Student: The target is ADP-ribosylation/crystallin J1: MYLYRPVGLFEYRLIESANFQAFPPRLYWQPIFYPVLNQKYAEKIALDWNTKDQASGYIGYVTRFELSDEYLAQFEIHTVGDDFCQEMWIPAERLDEFNQQILGKIEVVNIFKGGGFTENAELPEIFKTSPDGSKEY

The starting minibinder is: QSPKEIMLEIARRQKKEKDKLKKRPKKLAASMKNKAVKEVLSQLFEKFLEAMEEFVELEDKGEDSDEAFHKFTNSLF

The two are predicted to dock like this:
Amino acid sequence: MYLYRPVGLFEYRLIESANFQAFPPRLYWQPIFYPVLNQKYAEKIALDWNTKDQASGYIGYVTRFELSDEYLAQFEIHTVGDDFCQEMWIPAERLDEFNQQILGKIEVVNIFKGGGFTENAELPEIFKTSPDGSKEY
Amino acid sequence: QSPKEIMLEIARRQKKEKDKLKKRPKKLAASMKNKAVKEVLSQLFEKFLEAMEEFVELEDKGEDSDEAFHKFTNSLF
């Protein structure tokens, strides 16, 4: 099954630094990792939120990745608003396991730039050192 | 259980532990010496706190919370 996730600039840089094989750990107040079930929904989030969000660097990368249906069957799917707005809720403490189950690489399938975007933004040190005090990816 | 009900349980637990959440982990505090990192983390945490409190408050009052629900879920995204 393909899953999608819109990410801002700094999360994108961390994915890139992991050779597109893993998402970074969650920040300590973020209990859930939220992949979405379709590209249209990921693009909606990127356009409506990431491109207008300073913490995202005013850019949204729409990522796509695959996991087996057998592994994903244990996680709940939630519809949030419109019928196509489906997301899967992965507990933050299971993200390391989830990353190891990704088949192949995380791919960028679309990019949305907002008016505030600048390519000179540096990679924050925090994304190299885990926010919860665990080791860097 | 609806997504809104689940997110409300999460928000109420976080509000109960708000003082603990404001005390950043020691390693995270050390990482915040970089100004760009500090700015990004402060913005993310401030948005989370604001959205969490607004969502809980509107739900407690029985008021329309749909916009606050989306802001809270986005703050955790």

All structures and binding changes here are computed predictions, not measurements.

Binder Ser31 grazes target Ile126. Would Ser31 to His tighten or loosen the grip?

Tutor: Loosen it, in the prediction. His31 brushes target Tyr137 instead, and such faint contacts don't explain the loss.

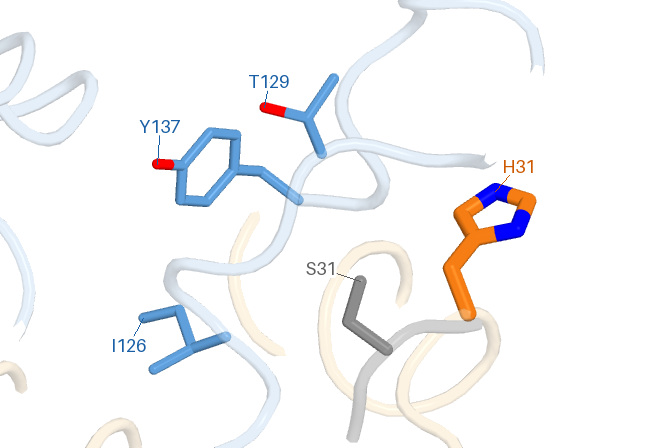
Binder Ser31 to His near target Ile126, Thr129 and Tyr137, with the old side chain gray, the new one orange and target residues blue. Each close-up shows one of several predicted models, with close polar atoms joined by dashes; some don't hold up in repeat predictions, and the text doesn't count them.

Student: Binder Ile6 rests against target Trp89, and binder Gln43 hydrogen-bonds to target Gln54. Does Ile6 to Phe with Gln43 to Thr help or hurt?

Tutor: It hurts predicted binding badly. The candidate has no reliable placement on the target, and neither swap can be blamed alone.

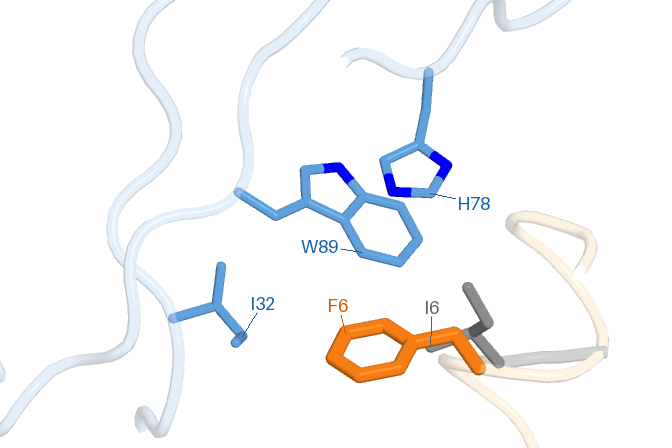
Binder Ile6 to Phe, with target Ile32, His78 and Trp89.

Student: Pro3, in the binder's first helix, touches target His78 and Trp89. Is binding preserved with Pro3 to Trp?

Tutor: No, it's predicted to fall sharply, with no convincing bound arrangement. The bulky indole probably doesn't fit there.

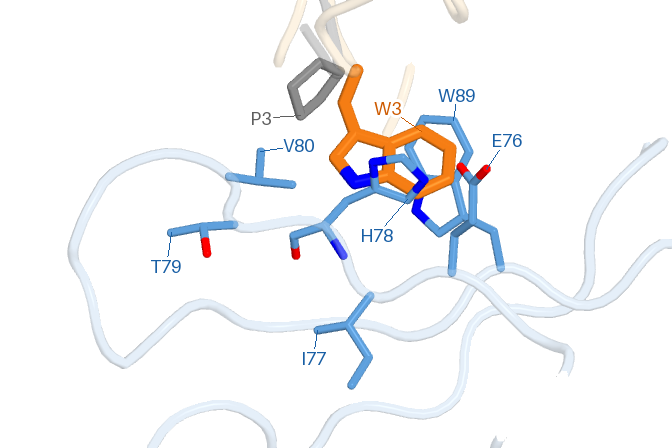
Binder Pro3 to Trp overlaid on the earlier pose, with target His78, Val80 and Trp89.

Student: Thr73, in the binder's third helix, has no lasting target contact. Is Thr73 to His predicted to be the better binder?

Tutor: Yes, far better, and it becomes the current lead. His73 lies against target Tyr34 and hydrogen-bonds to target Glu87. Its compact polar ring seems to suit both the aromatic and the acidic neighbor. Elsewhere, binder Lys27 gains a salt bridge to target Glu136.

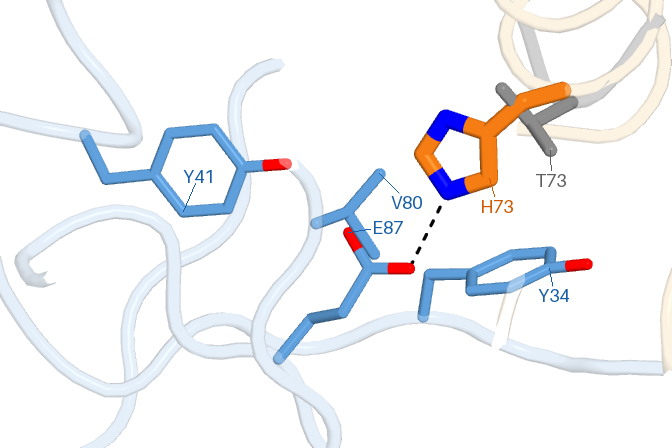
Binder Thr73 to His, with target Tyr34, Tyr41, Val80 and Glu87.

Student: Suppose I claim that binder His73 to Tyr, at that same contact, binds about equally. True or false?

Tutor: False; it's predicted to bind far worse. Tyrosine still touches target Tyr34 and hydrogen-bonds to target Glu87, so the contacts offer little explanation. Perhaps the longer side chain fits awkwardly.

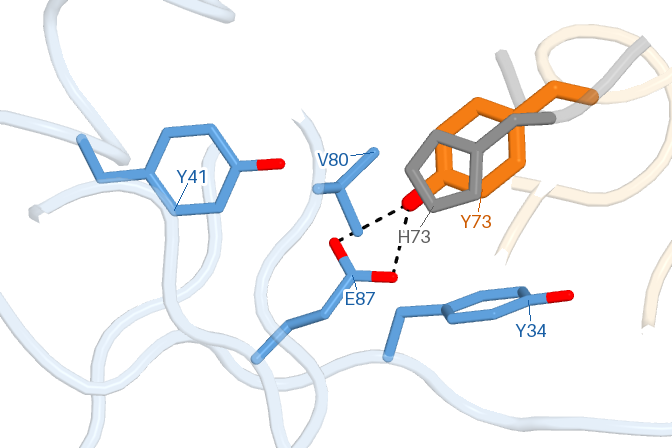
Binder His73 to Tyr, with target Tyr34, Tyr41, Val80 and Glu87.

Student: Phe45, in the binder's second helix, leans on target Trp29. What does Phe45 to Pro do to binding?

Tutor: It greatly weakens modelled binding, leaving the placement uncertain. Proline removes the aromatic ring and probably disrupts the helix.

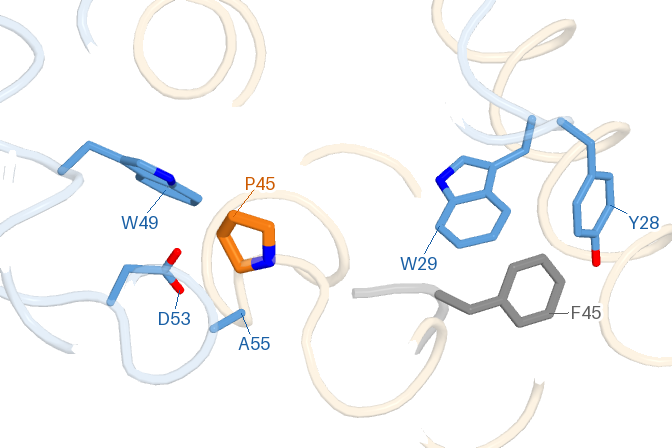
Binder Phe45 to Pro overlaid on the earlier pose, with target Tyr28, Trp29 and Trp49.

Student: Binder Lys27 has that salt bridge to target Glu136. Would Lys27 to Ala tighten or loosen the grip?

Tutor: Neither, the prediction suggests. Alanine loses the contact, so the bridge appears dispensable. The current lead stays.

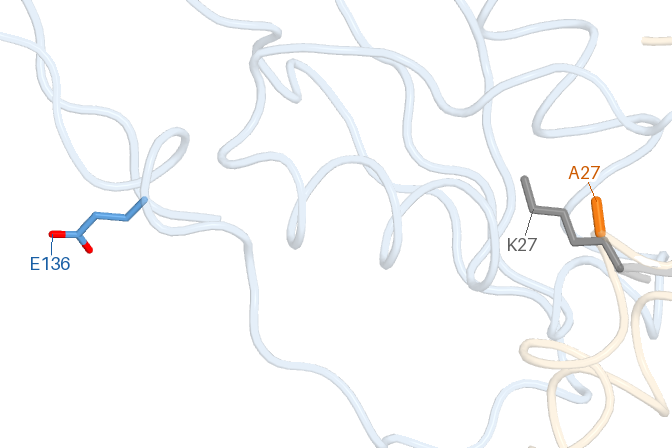
Binder Lys27 to Ala, with target Glu136.

Student: Binder Leu21 and Leu28 both touch target Tyr28, with Leu21 adding a backbone hydrogen bond. Does Leu21 to Lys with Leu28 to Ala help or hurt?

Tutor: It's expected to hurt considerably. Both positions lose target Tyr28, as does binder Pro25. That ring likely needs a nonpolar cradle, though the swaps' effects can't be separated.

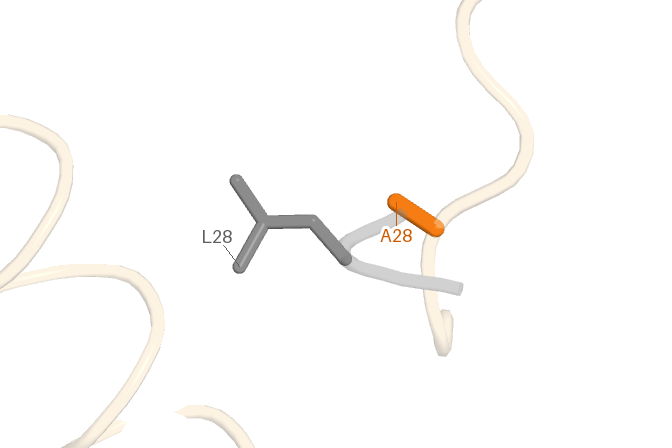
Binder Leu28 to Ala, with the old binder overlaid on the new pose and no target residue near enough to draw.

Student: Binder Pro3 now touches target His78, Val80 and Trp89. Is binding preserved with Pro3 to Ala?

Tutor: Yes, essentially preserved in the prediction, though the current lead keeps proline. Alanine retains only target Trp89. Given the tryptophan result, small size may matter more than those extra contacts.

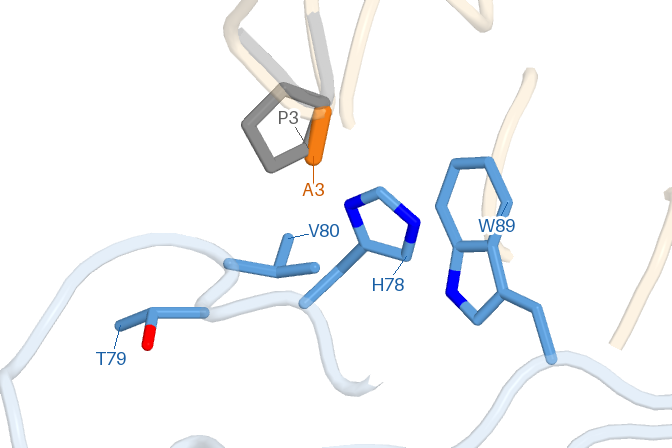
Binder Pro3 to Ala, with target His78, Val80 and Trp89.

Student: Leu44, in the binder's second helix, meets target Trp29 and Ala55. Is Leu44 to Lys predicted to bind better?

Tutor: Yes, predicted better, making it the current lead. Lysine keeps both contacts and reaches target Phe10. No salt bridge appears, so its long hydrocarbon stem may be what helps, although contacts shift elsewhere too.

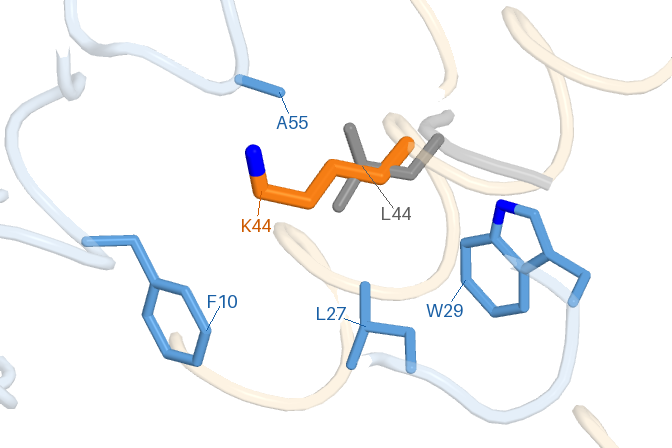
Binder Leu44 to Lys, with target Phe10, Leu27, Trp29 and Ala55.

Student: Binder Gln43 sits against target Gln54. My claim is that Gln43 to Val binds about as well as the current lead. True or false?

Tutor: True, as modelled, and the swap isn't kept. Valine still touches target Gln54, suggesting the binder needs no amide here.

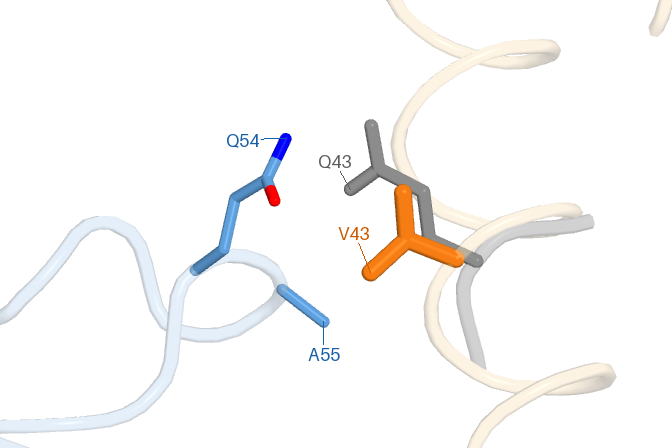
Binder Gln43 to Val, with target Gln54 and Ala55.

Student: Binder loop residue Asn34 hydrogen-bonds to the backbone of target Ile126, while binder Phe45 touches target Tyr28 and Trp29. What does Asn34 to Leu with Phe45 to Glu do?

Tutor: It weakens predicted binding severely. Leu34 loses the loop's hydrogen bond, while Glu45 keeps both aromatic neighbors and hydrogen-bonds to target Tyr28. The lost bond, a charge beside those rings, or both could be responsible.

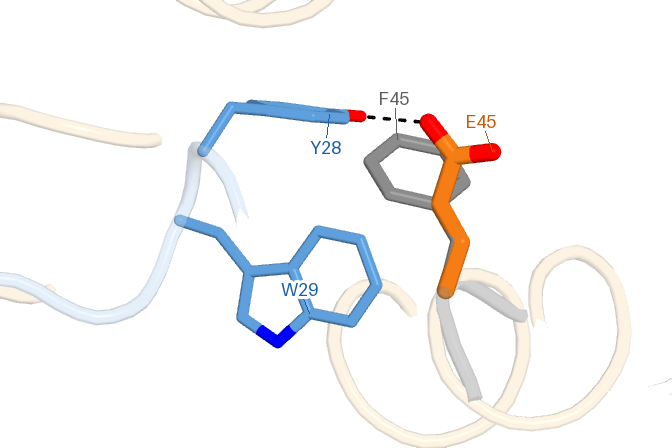
Binder Phe45 to Glu, with target Tyr28 and Trp29.

Student: Binder Lys47 touches target Trp49 and forms a salt bridge with target Asp53. Would Lys47 to Thr tighten or loosen the grip?

Tutor: Tighten it, by the prediction, and this candidate becomes the current lead. Threonine keeps target Trp49 and gives up the bridge. A shorter side chain may settle more easily there, but no new contact explains the gain.

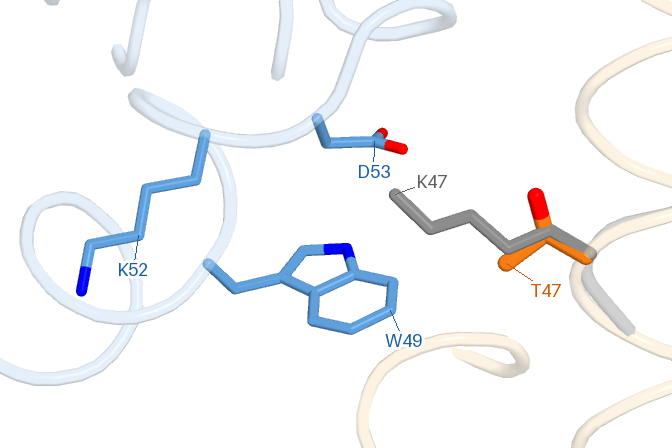
Binder Lys47 to Thr, with target Trp49, Lys52 and Asp53.

Student: Binder Pro25 touches target Tyr28. Binder Leu76 touches target Gln30, and its backbone hydrogen-bonds to target Arg26. Does Pro25 to Phe with Leu76 to Val help or hurt?

Tutor: It helps predicted binding, and both swaps enter the current lead. Phe25 meets target Tyr28 and Trp29 and adds a backbone hydrogen bond to the former, while Val76 keeps leucine's contacts. Extra aromatic packing is a plausible cause, but neither swap is tested alone.

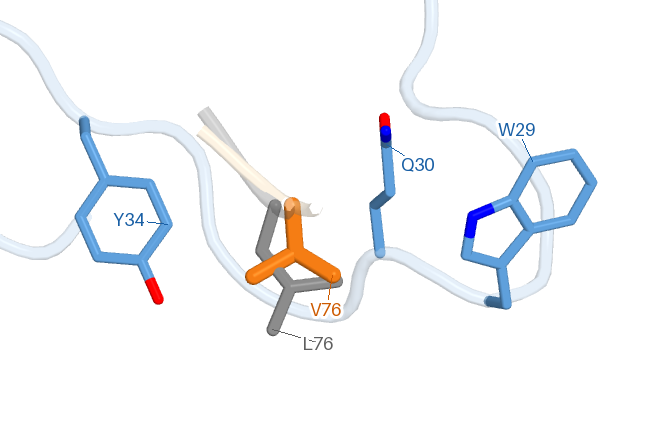
Binder Leu76 to Val, with target Trp29, Gln30 and Tyr34.

Student: Binder Met7 rests on target Trp89. Binder Gln43 touches target Gln54 and now hydrogen-bonds to target Ala55's backbone. Is binding preserved with Met7 to Glu plus Gln43 to His?

Tutor: No, it's predicted to drop steeply, and no dependable complex emerges. Glutamate may suit the tryptophan surface poorly, or histidine may crowd its neighbors.

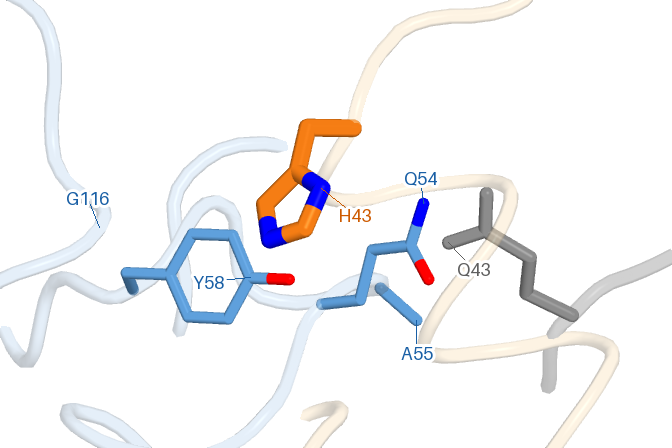
Binder Gln43 to His overlaid on the earlier pose, with target Gln54, Ala55 and Tyr58.

Student: Binder loop residue Lys33 touches target Lys128, bridges to target Glu136 and pairs backbones with target Tyr137. Binder Phe45 touches target Trp29. Is Lys33 to Tyr with Phe45 to Tyr predicted to bind better?

Tutor: No, predicted comparable, so neither is kept. Tyr33 trades the salt bridge for packing against target Tyr137 and retains the backbone bond. Tyr45 stays on target Trp29, which seems to accept either ring.

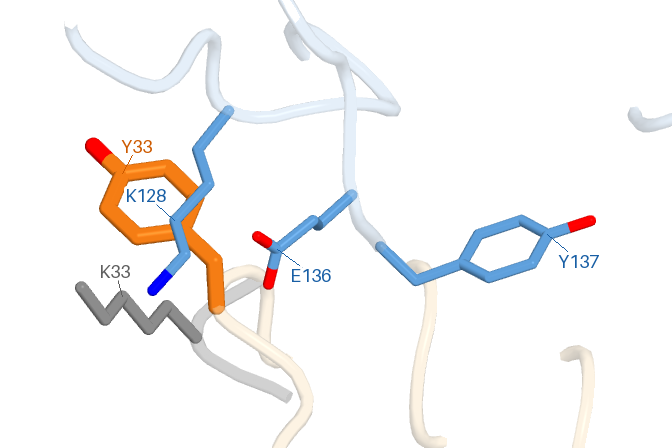
Binder Lys33 to Tyr, with target Lys128, Glu136 and Tyr137.

Student: The binder's terminal Phe77 nestles among target Pro6, Tyr34, Val36 and Ile45, its backbone hydrogen-bonding to target Arg5 and Arg26. True or false: Phe77 to Lys binds about equally?

Tutor: True, as computed, and the current lead stands. Lysine keeps the backbone bonds, still touches target Tyr34 and Ile45, and forms a salt bridge with target Glu87, which may offset the lost packing.

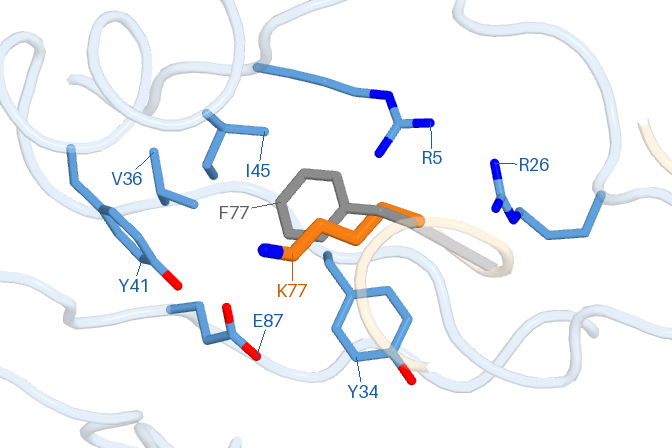
Binder Phe77 to Lys, with target Arg5, Arg26, Tyr34, Ile45 and Glu87.

Student: Binder Val76 touches target Gln30 and holds target Arg26 through its backbone. What does Val76 to Asn do?

Tutor: Nothing notable; predicted binding holds steady, and valine stays. Asparagine loses target Gln30 but keeps the backbone bond, which may be the more important interaction.

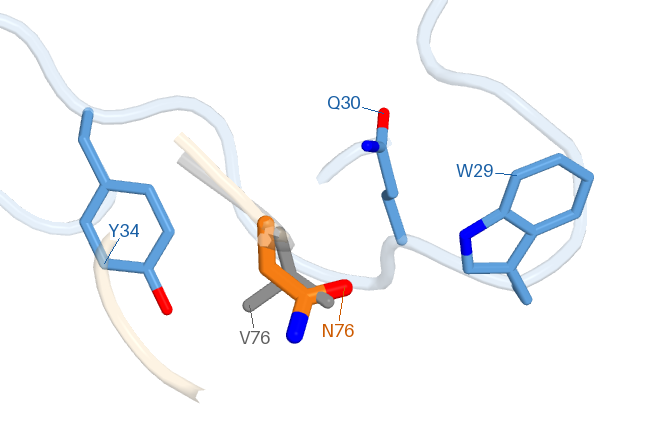
Binder Val76 to Asn, with target Trp29, Gln30 and Tyr34.

Student: Binder Met7 still lies on target Trp89. Would Met7 to Ile tighten or loosen the grip?

Tutor: Likely neither, according to the prediction, so methionine stays. Isoleucine keeps that contact, suggesting another nonpolar side chain can serve.

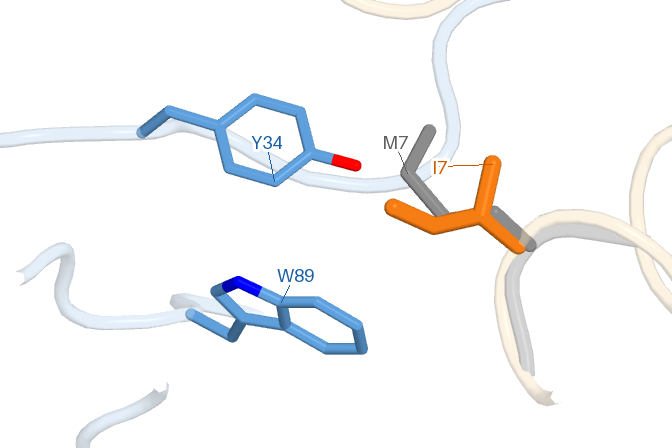
Binder Met7 to Ile, with target Tyr34 and Trp89.

Student: Which candidate comes out best overall?

Tutor: The one carrying Pro25 to Phe, Leu44 to Lys, Lys47 to Thr, Thr73 to His and Leu76 to Val. It has a confidently modelled interface and is predicted to bind far better than the start: QSPKEIMLEIARRQKKEKDKLKKRFKKLAASMKNKAVKEVLSQKFETFLEAMEEFVELEDKGEDSDEAFHKFHNSVF

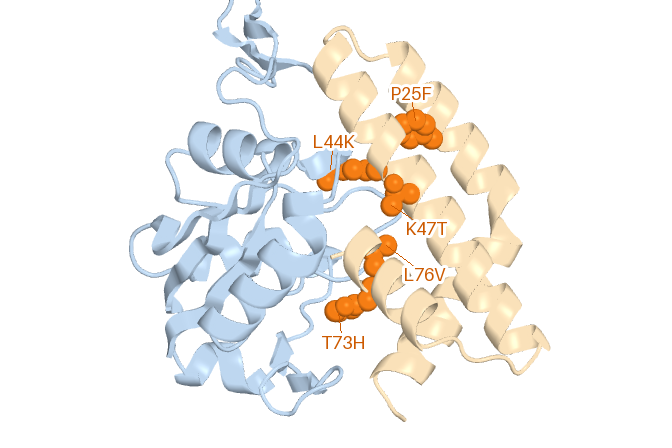
The final complex, with the target pale blue, the binder pale orange and side chains that differ from the start as orange spheres.

Student: What does this target want from a binder?

Tutor: Most clearly, the predictions favor histidine at binder position 73, beside target Tyr34 and Glu87. They also favor nonpolar cover for the target's aromatic rings: binder Leu21, Phe25 and Leu28 around target Tyr28, an aromatic at binder 45 against target Trp29, and a small residue at binder 3 with nonpolar ones at 6 and 7 against target Trp89.

On the binder's second helix, they prefer Lys44 and Thr47. Binder positions 33, 76 and 77 tolerate the swaps tried, all of which keep their backbone hydrogen bonds, and the salt bridges look expendable.

They disfavor His31, Trp3, Tyr73 and Pro45 in the binder. With less certainty, since those swaps come in pairs, they also argue against stripping the binder's leucines from target Tyr28, losing binder Asn34's hydrogen bond, or placing glutamate against the target's tryptophans.